Scientist: A methionine sits among glycines on a loop of our target, a heme-binding protein from Streptomyces, and the minibinder lies against it.

The target sequence is MTTVEQLGATVTETRTITLAGAQQGITAALRKAEELGARVAIVVLDAGGHVQALARMDGAPAVATSVAQNKASTALVVRTPTNEFAEAIKQDAVLVSSLASQPGMALFSGGLPLVSDGTPVGSIGVSGGMGDEDLNVAQAGAAAIV

The starting binder is SLFDNLENPVVAMNLFEYFNLLLKDKKEEGADEKIIKEAEEIYEELGEEVRFNQDPEKTEELMKKFLEAIN

Predicted complex (target, then binder):
Amino acid sequence: MTTVEQLGATVTETRTITLAGAQQGITAALRKAEELGARVAIVVLDAGGHVQALARMDGAPAVATSVAQNKASTALVVRTPTNEFAEAIKQDAVLVSSLASQPGMALFSGGLPLVSDGTPVGSIGVSGGMGDEDLNVAQAGAAAIV
Amino acid sequence: SLFDNLENPVVAMNLFEYFNLLLKDKKEEGADEKIIKEAEEIYEELGEEVRFNQDPEKTEELMKKFLEAIN
């Protein structure tokens, strides 16, 4: 009889945002967008990178939904706000051009990891605004969740 | 080049948001108010183009104008 080597537990638990949490975040983000006069799309991803909730304001740019999802995906993977990632690369136009062309990448302001007790439990992404609007809306949504 | 693939609206949006960062940097270094105002006007027009119209030739034209204004 062959003994199988045991390396440790074969399964583990993963904490993730709930639908109720995602909806609460979207509600807060929508209120902030209204305050700013911004027309945006908002995407909340769970810890596995799947869309938990999504809202697109009437009149938001058609491209906003996919860019918001890309911002949320990027923030989840890198575990860092996308504007902080952008600050690190902004002086290298060749790198910016290359990364801007990568499928599923959104490198700039408006993506935030949702962190609970030091662990990402999801992410939020916002797109369609001007200037700092996407970041401000994403921050308002994140604050309502974590 | 920055202007490769502008026909993809996601790429154009990424670069539009990069231009916001460049504008903020120019403001932080204390550039002349006339330069900043010109760049902001082009940035506004670029934002409408990239978000809603998505004509890659017009987008490239506006991006070149922006870079010329802040350099």

Colleague: That is the target's Met130. The structures and binding effects we discuss are all computed, not measured, and may be mistaken.

Scientist: Take Leu21Tyr. In the binder's first helix, Leu21 rests against the target's Ala86 and Lys90. Does this variant retain, exceed or fall short of the starting design's binding?

Colleague: It is predicted to retain it. Tyrosine touches the target's Asn83, Ala86, Glu87 and Phe108 and hydrogen bonds to the Asn83 backbone, but leaves Lys90, perhaps an even trade. The starting design remains our reference, the best so far.

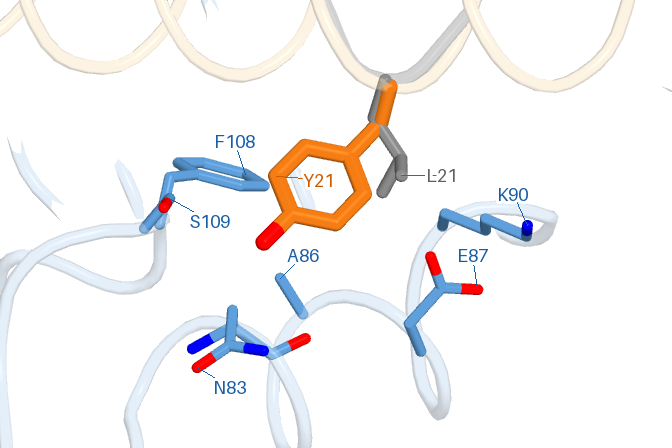
Leu21Tyr near Asn83, Ala86 and Lys90, with the old side chain gray, the new one orange and target residues blue, as in all close-ups. In every panel, a dashed line is a polar contact in that particular model; a bond that most other predictions lack is treated as absent in the text.

Scientist: Phe52, in the second helix, lies against the target's Pro61. Suppose I say Phe52Val would impair recognition. True?

Colleague: True, and severely so in the prediction. No reliable bound arrangement emerges, so there are no new contacts to describe. Aromatic rings stack well on proline, and valine is probably too short to substitute.

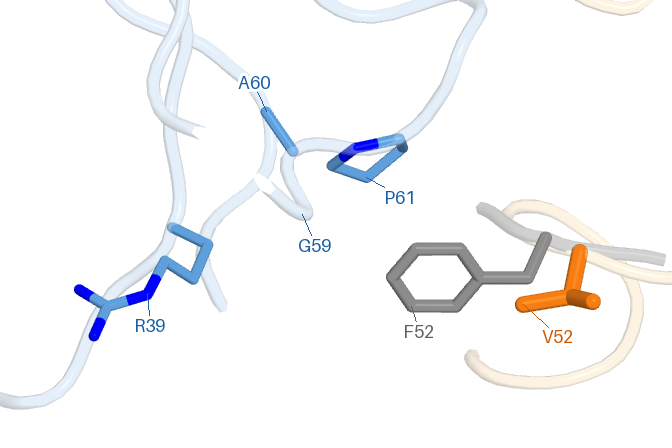
Phe52Val beside the target's Ala60 and Pro61.

Scientist: Phe16, in the first helix, contacts the target's Met130. What happens to affinity with Phe16Tyr?

Colleague: Predicted affinity falls. Tyrosine only grazes Met130, the binder's Tyr43 loses its contact with that methionine, and the binder's Asn20 lets go of the target's Gly131. The added hydroxyl may disturb the fit around this loop.

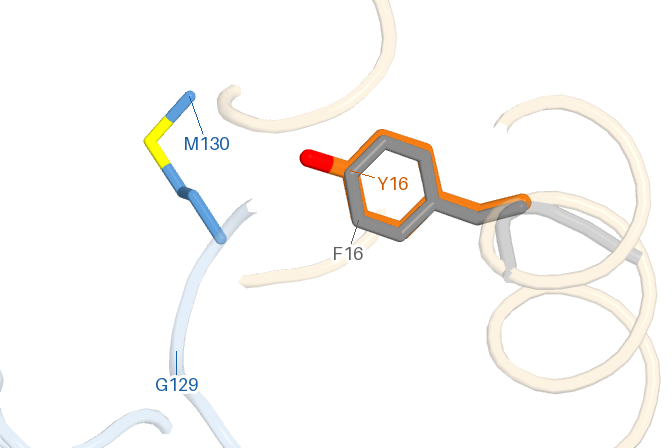
Phe16Tyr with the target's Gly129 and Met130.

Scientist: Back to Leu21, against the target's Ala86 and Lys90. Is Leu21Phe a gain-of-affinity mutation?

Colleague: No, computed affinity is about unchanged. The ring meets the target's Glu87, Lys90 and Phe108. The binder's Val11 gains contact with the target's Ser101, but its Tyr18 and Ser1 lose their holds on Lys90 and Ser97, respectively. These shifts may cancel.

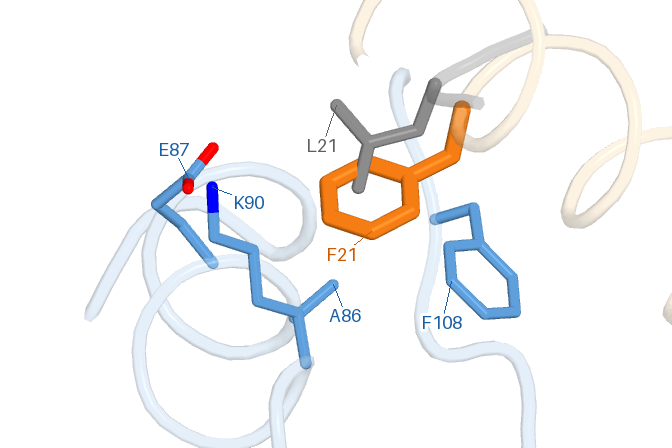
Leu21Phe among the target's Ala86, Glu87, Lys90 and Phe108.

Scientist: Asn20, also in the first helix, touches the target's Gly131 and hydrogen bonds to its backbone. In which direction does Asn20Tyr push binding?

Colleague: Upward, by the prediction, so this variant becomes the reference. Tyrosine lies over Gly131 and the target's Asp132 and hydrogen bonds to that aspartate. Glycine leaves room for a flat ring, and the broader contact probably outweighs losing both the old hydrogen bond and the salt bridge from the binder's Lys24 to Asp132.

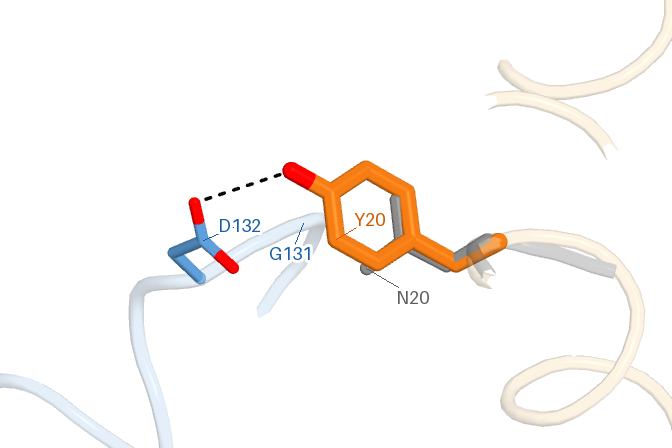
Asn20Tyr at the target's Gly131 and Asp132.

Scientist: Val10, early in that helix, touches the target's Val67. Does Val10Gln match, beat or trail the new reference?

Colleague: It is expected to match it. Glutamine gives up the nonpolar contact for a hydrogen bond to the target's Asn70, apparently of similar worth. We keep valine.

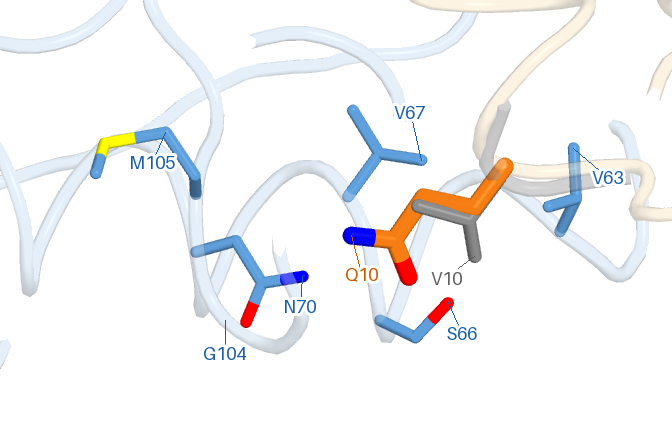
Val10Gln near the target's Val67 and Asn70.

Scientist: In this reference, the binder's Leu21 touches the target's Ala86 and Phe108. Leu21Met would impair recognition: true?

Colleague: Not true; modelled recognition stays steady. Methionine keeps those partners and adds the target's Glu87 and Lys90, and the binder's Lys24 pairs with Asp132 again. The position seems to accept various large side chains without rewarding extra contact. Leucine stays.

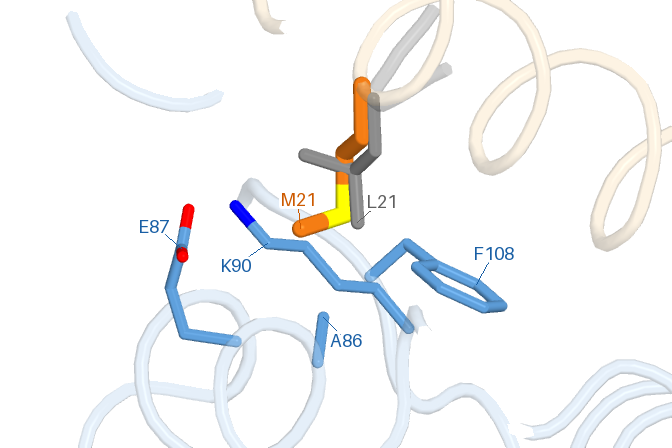
Leu21Met with the target's Ala86, Glu87, Lys90 and Phe108.

Scientist: Leu2, in the binder's opening loop, leans on the target's Ser97. What does Leu2Met do to affinity?

Colleague: Predicted affinity holds steady. Methionine only brushes Ser97, and the backbone hydrogen bond from the binder's Ser1 to that serine disappears. Those contacts seem dispensable here, and the reference stands.

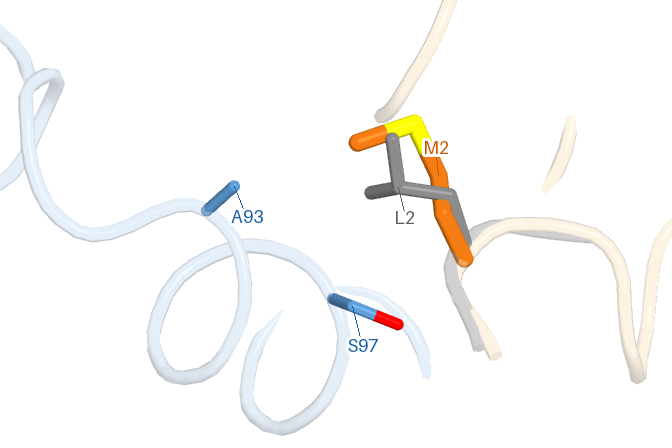
Leu2Met near the target's Ala93 and Ser97.

Scientist: The first helix's Glu17 forms a salt bridge with the target's Lys71, touches Phe108 and sits near the like-charged Asp134. Does Glu17Tyr gain affinity?

Colleague: No, it sharply reduces predicted affinity, and the binder finds no dependable placement. I infer that removing the charge leaves Lys71 without its partner, and the bulky ring may not fit either.

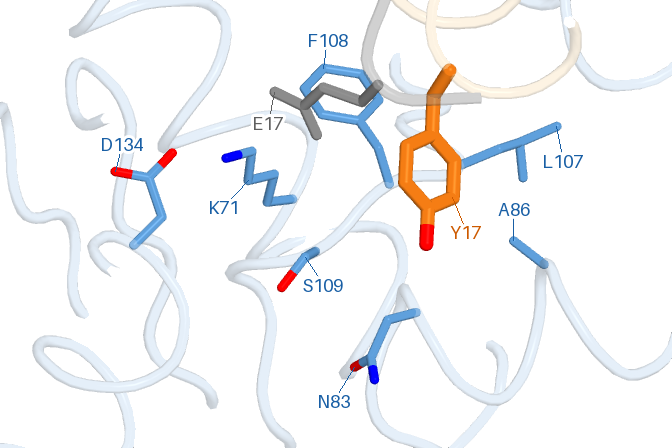
Glu17Tyr among the target's Lys71, Phe108 and Asp134.

Scientist: Its neighbour Tyr18 contacts the target's Lys90, Val96 and Phe108 and hydrogen bonds to the Lys90 backbone. Which way does Tyr18Met move binding?

Colleague: Downward, in the model. Methionine keeps Val96 and Phe108 but loses Lys90 entirely, and the binder's Ser1 loses its hydrogen bond. The binder's Val10 and Val11 reach the target's Pro103, and Val11 also meets Ser101, without compensating. Tyrosine probably suits this spot by offering both a broad ring and a hydroxyl.

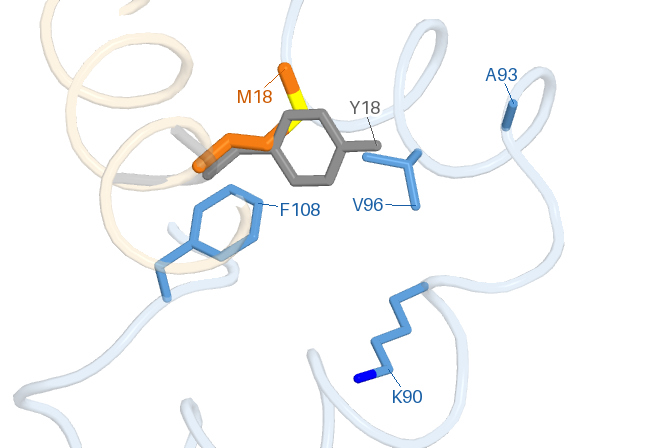
Tyr18Met with the target's Lys90, Val96 and Phe108.

Scientist: Return to the binder's Phe52, on the target's Pro61. Does Phe52Tyr retain, exceed or fall short of the reference's binding?

Colleague: It retains it, as predicted binding goes. The ring stays on Pro61, probably the contact that matters, and a new hydrogen bond to the target's Gly59 backbone brings no clear benefit. We keep phenylalanine.

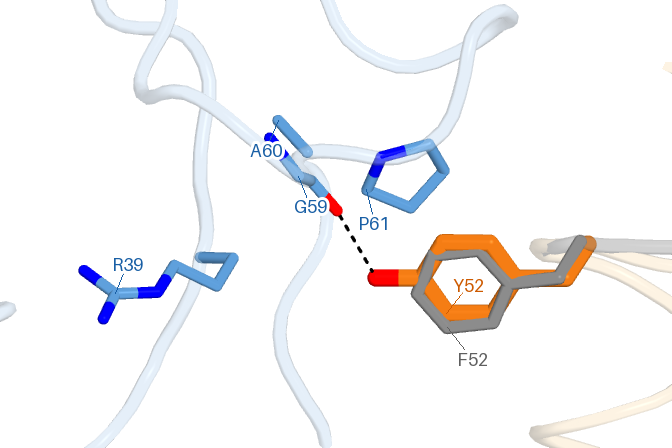
Phe52Tyr beside the target's Gly59 and Pro61.

Scientist: The first helix's Asp25 lies against the target's Lys90 in a salt bridge, hydrogen bonds to Gln91 and is near the like-charged Glu87. Would it be true to say Asp25Asn impairs recognition?

Colleague: No, predicted recognition stays level. Asparagine makes only glancing contact with Lys90 and Gln91. Neutralizing the side chain removes attraction to Lys90 but also repulsion from Glu87, which may balance out. The reference is unchanged.

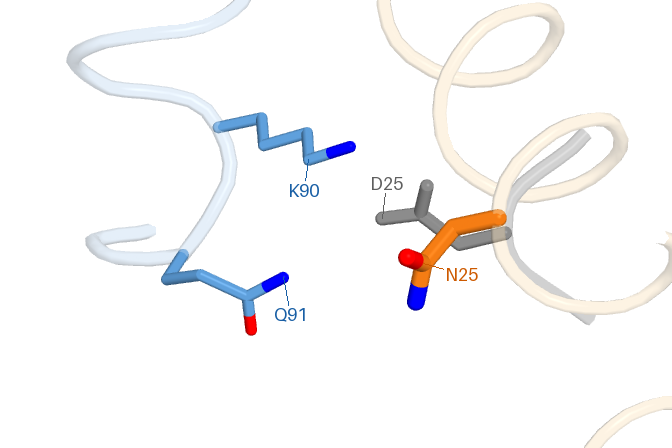
Asp25Asn near the target's Lys90 and Gln91.

Scientist: And what happens to affinity when the binder's Phe52, on the target's Pro61, is mutated as Phe52Trp?

Colleague: Computed affinity falls steeply. Tryptophan still touches Pro61. The binder's Tyr43 loses its hydrogen bond to the target's Gly131, while its Asn5 and Arg51 gain bonds to Ser101 and the Gly129 backbone, respectively. These contacts hardly explain so large a drop, though the bigger ring may shift how the second helix sits.

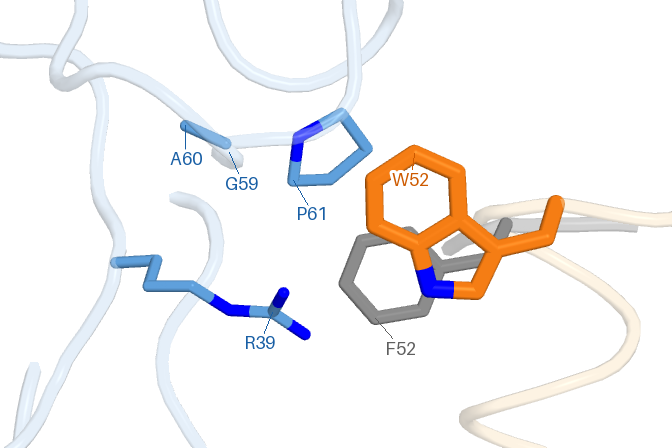
Phe52Trp with the target's Gly59, Ala60 and Pro61.

Scientist: The binder's Glu17, again, pairs with the target's Lys71 and touches Phe108, close to Asp134. Is Glu17Asp a gain-of-affinity mutation?

Colleague: Yes, predicted affinity improves, and the reference becomes Asn20Tyr+Glu17Asp. Aspartate has the same partners, including the nearby like charge. Elsewhere, the binder's Asn5 hydrogen bonds to the target's Ser101, and its Val11 meets Ala100 and Ser101. A shorter acid may let the helix settle closer while keeping the salt bridge.

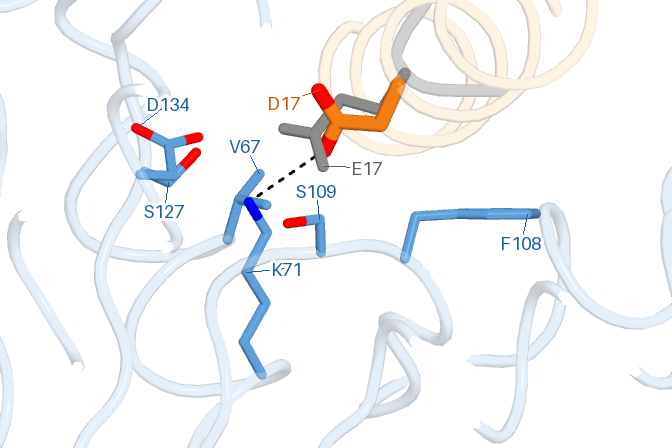
Glu17Asp among the target's Lys71, Phe108 and Asp134.

Scientist: The binder's Tyr20 covers the target's Gly131 and Asp132, with a hydrogen bond to the latter. In which direction does Tyr20Gly push binding?

Colleague: Downward, according to the prediction. Glycine makes no lasting contact, and the returning salt bridge between the binder's Lys24 and Asp132 does not make up for it. That supports the ring's value, although glycine may also loosen the helix.

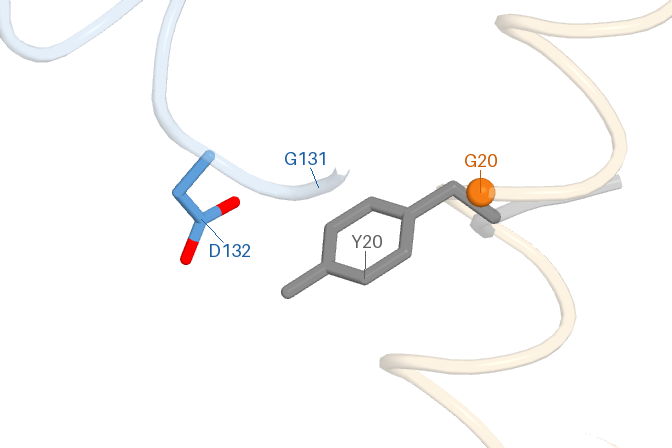
Tyr20Gly at the target's Gly131 and Asp132.

Scientist: Arg51, in the second helix, touches the target's Pro61 and Met130 and hydrogen bonds to the Gly128 backbone. Does Arg51Thr hold, exceed or fall short of the reference's binding?

Colleague: It is predicted to fall far short. Threonine reaches only Pro61, and the binder's Phe52 comes off that proline. New contacts from the binder's Leu21 to Glu87 and its Glu44 to Met130 do not rescue it. Arginine's length and hydrogen-bonding tip probably let it bridge the two target loops.

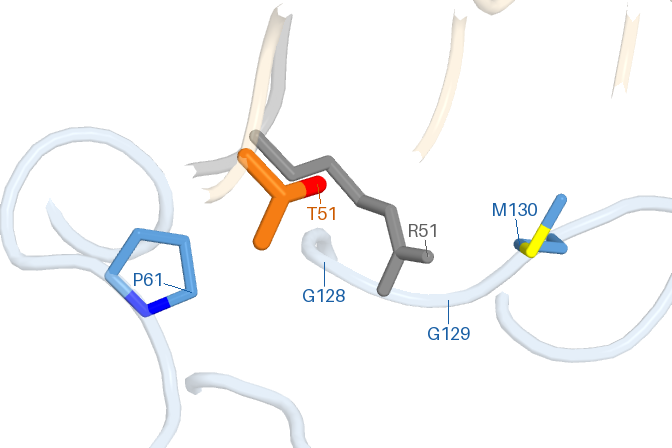
Arg51Thr with the target's Pro61, Gly128 and Met130.

Scientist: The binder's Leu2 still leans on the target's Ser97. Leu2Asn would impair recognition: true?

Colleague: True, recognition is expected to suffer. Asparagine scarcely meets Ser97, and the binder's Ser1 loses its hydrogen bond. Methionine had the same losses with no penalty, albeit in an earlier reference, so the contacts don't explain this. Nonpolar character may help position the binder's opening loop.

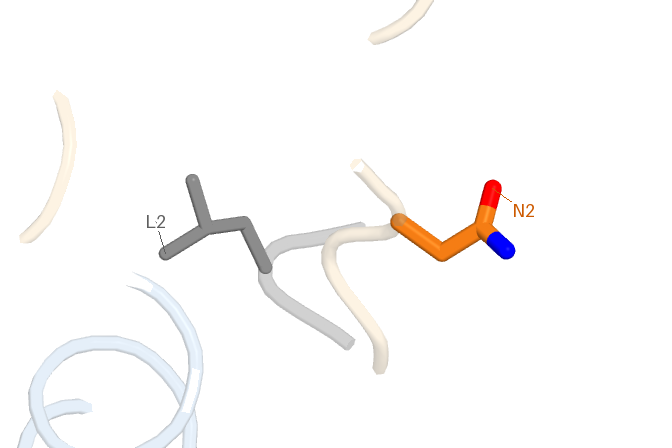
Leu2Asn, with the old binder overlaid on the new pose and no target residue near enough to draw.

Scientist: Glu44, in the second helix, just grazes the target's Met130. What happens to affinity with Glu44Met?

Colleague: It holds steady in the prediction. The new methionine settles against Met130, and the binder's Leu21 picks up the target's Glu87. The binder's Phe16, Tyr43 and Arg51 already surround Met130, so more cover may add little. We keep glutamate.

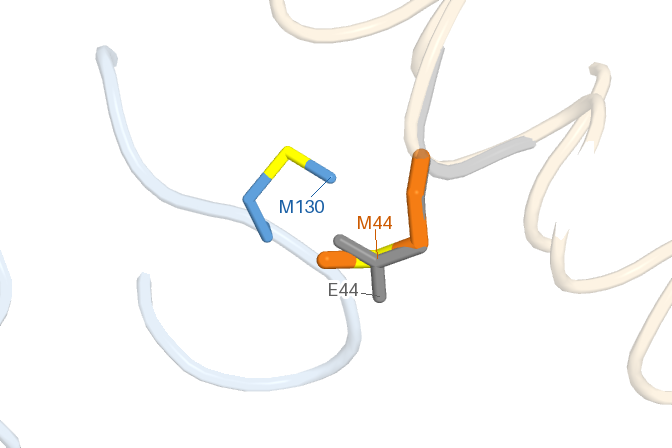
Glu44Met beside the target's Met130.

Scientist: Which design comes out best overall?

Colleague: Asn20Tyr+Glu17Asp, which is predicted to bind far better than the start, with a confidently modelled interface.

Its sequence is SLFDNLENPVVAMNLFDYFYLLLKDKKEEGADEKIIKEAEEIYEELGEEVRFNQDPEKTEELMKKFLEAIN

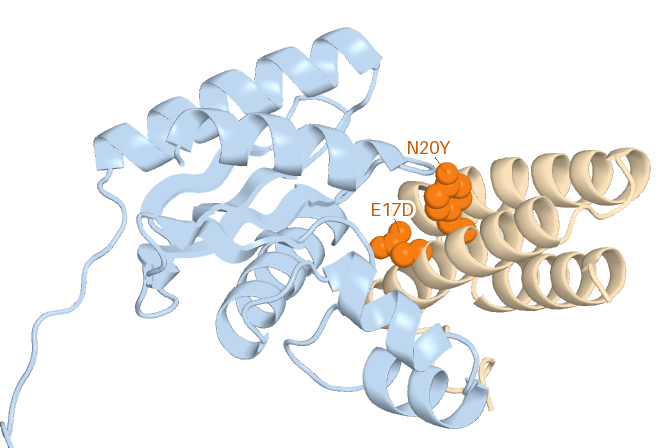
The whole final complex, with the target pale blue, the binder pale orange and the Glu17Asp and Asn20Tyr side chains as orange spheres.

Scientist: So what does this target want from a binder?

Colleague: On the binder's first helix, the predictions favor a short acid at position 17 for the target's Lys71, tyrosine at 18 against Lys90, Val96 and Phe108, and tyrosine at 20 over Gly131 and Asp132. They favor phenylalanine at 16 against Met130. On the second helix, they favor arginine at 51, spanning the target's Pro61 and Met130, and phenylalanine or tyrosine at 52 on Pro61.

Binder positions 10, 21, 25 and 44 tolerate the replacements tried, and position 2 appears to prefer a nonpolar side chain. The predictions weigh most heavily against tyrosine at 17, threonine at 51, and either valine or tryptophan at 52. They also discourage tyrosine at 16, methionine at 18, glycine at 20 and asparagine at 2.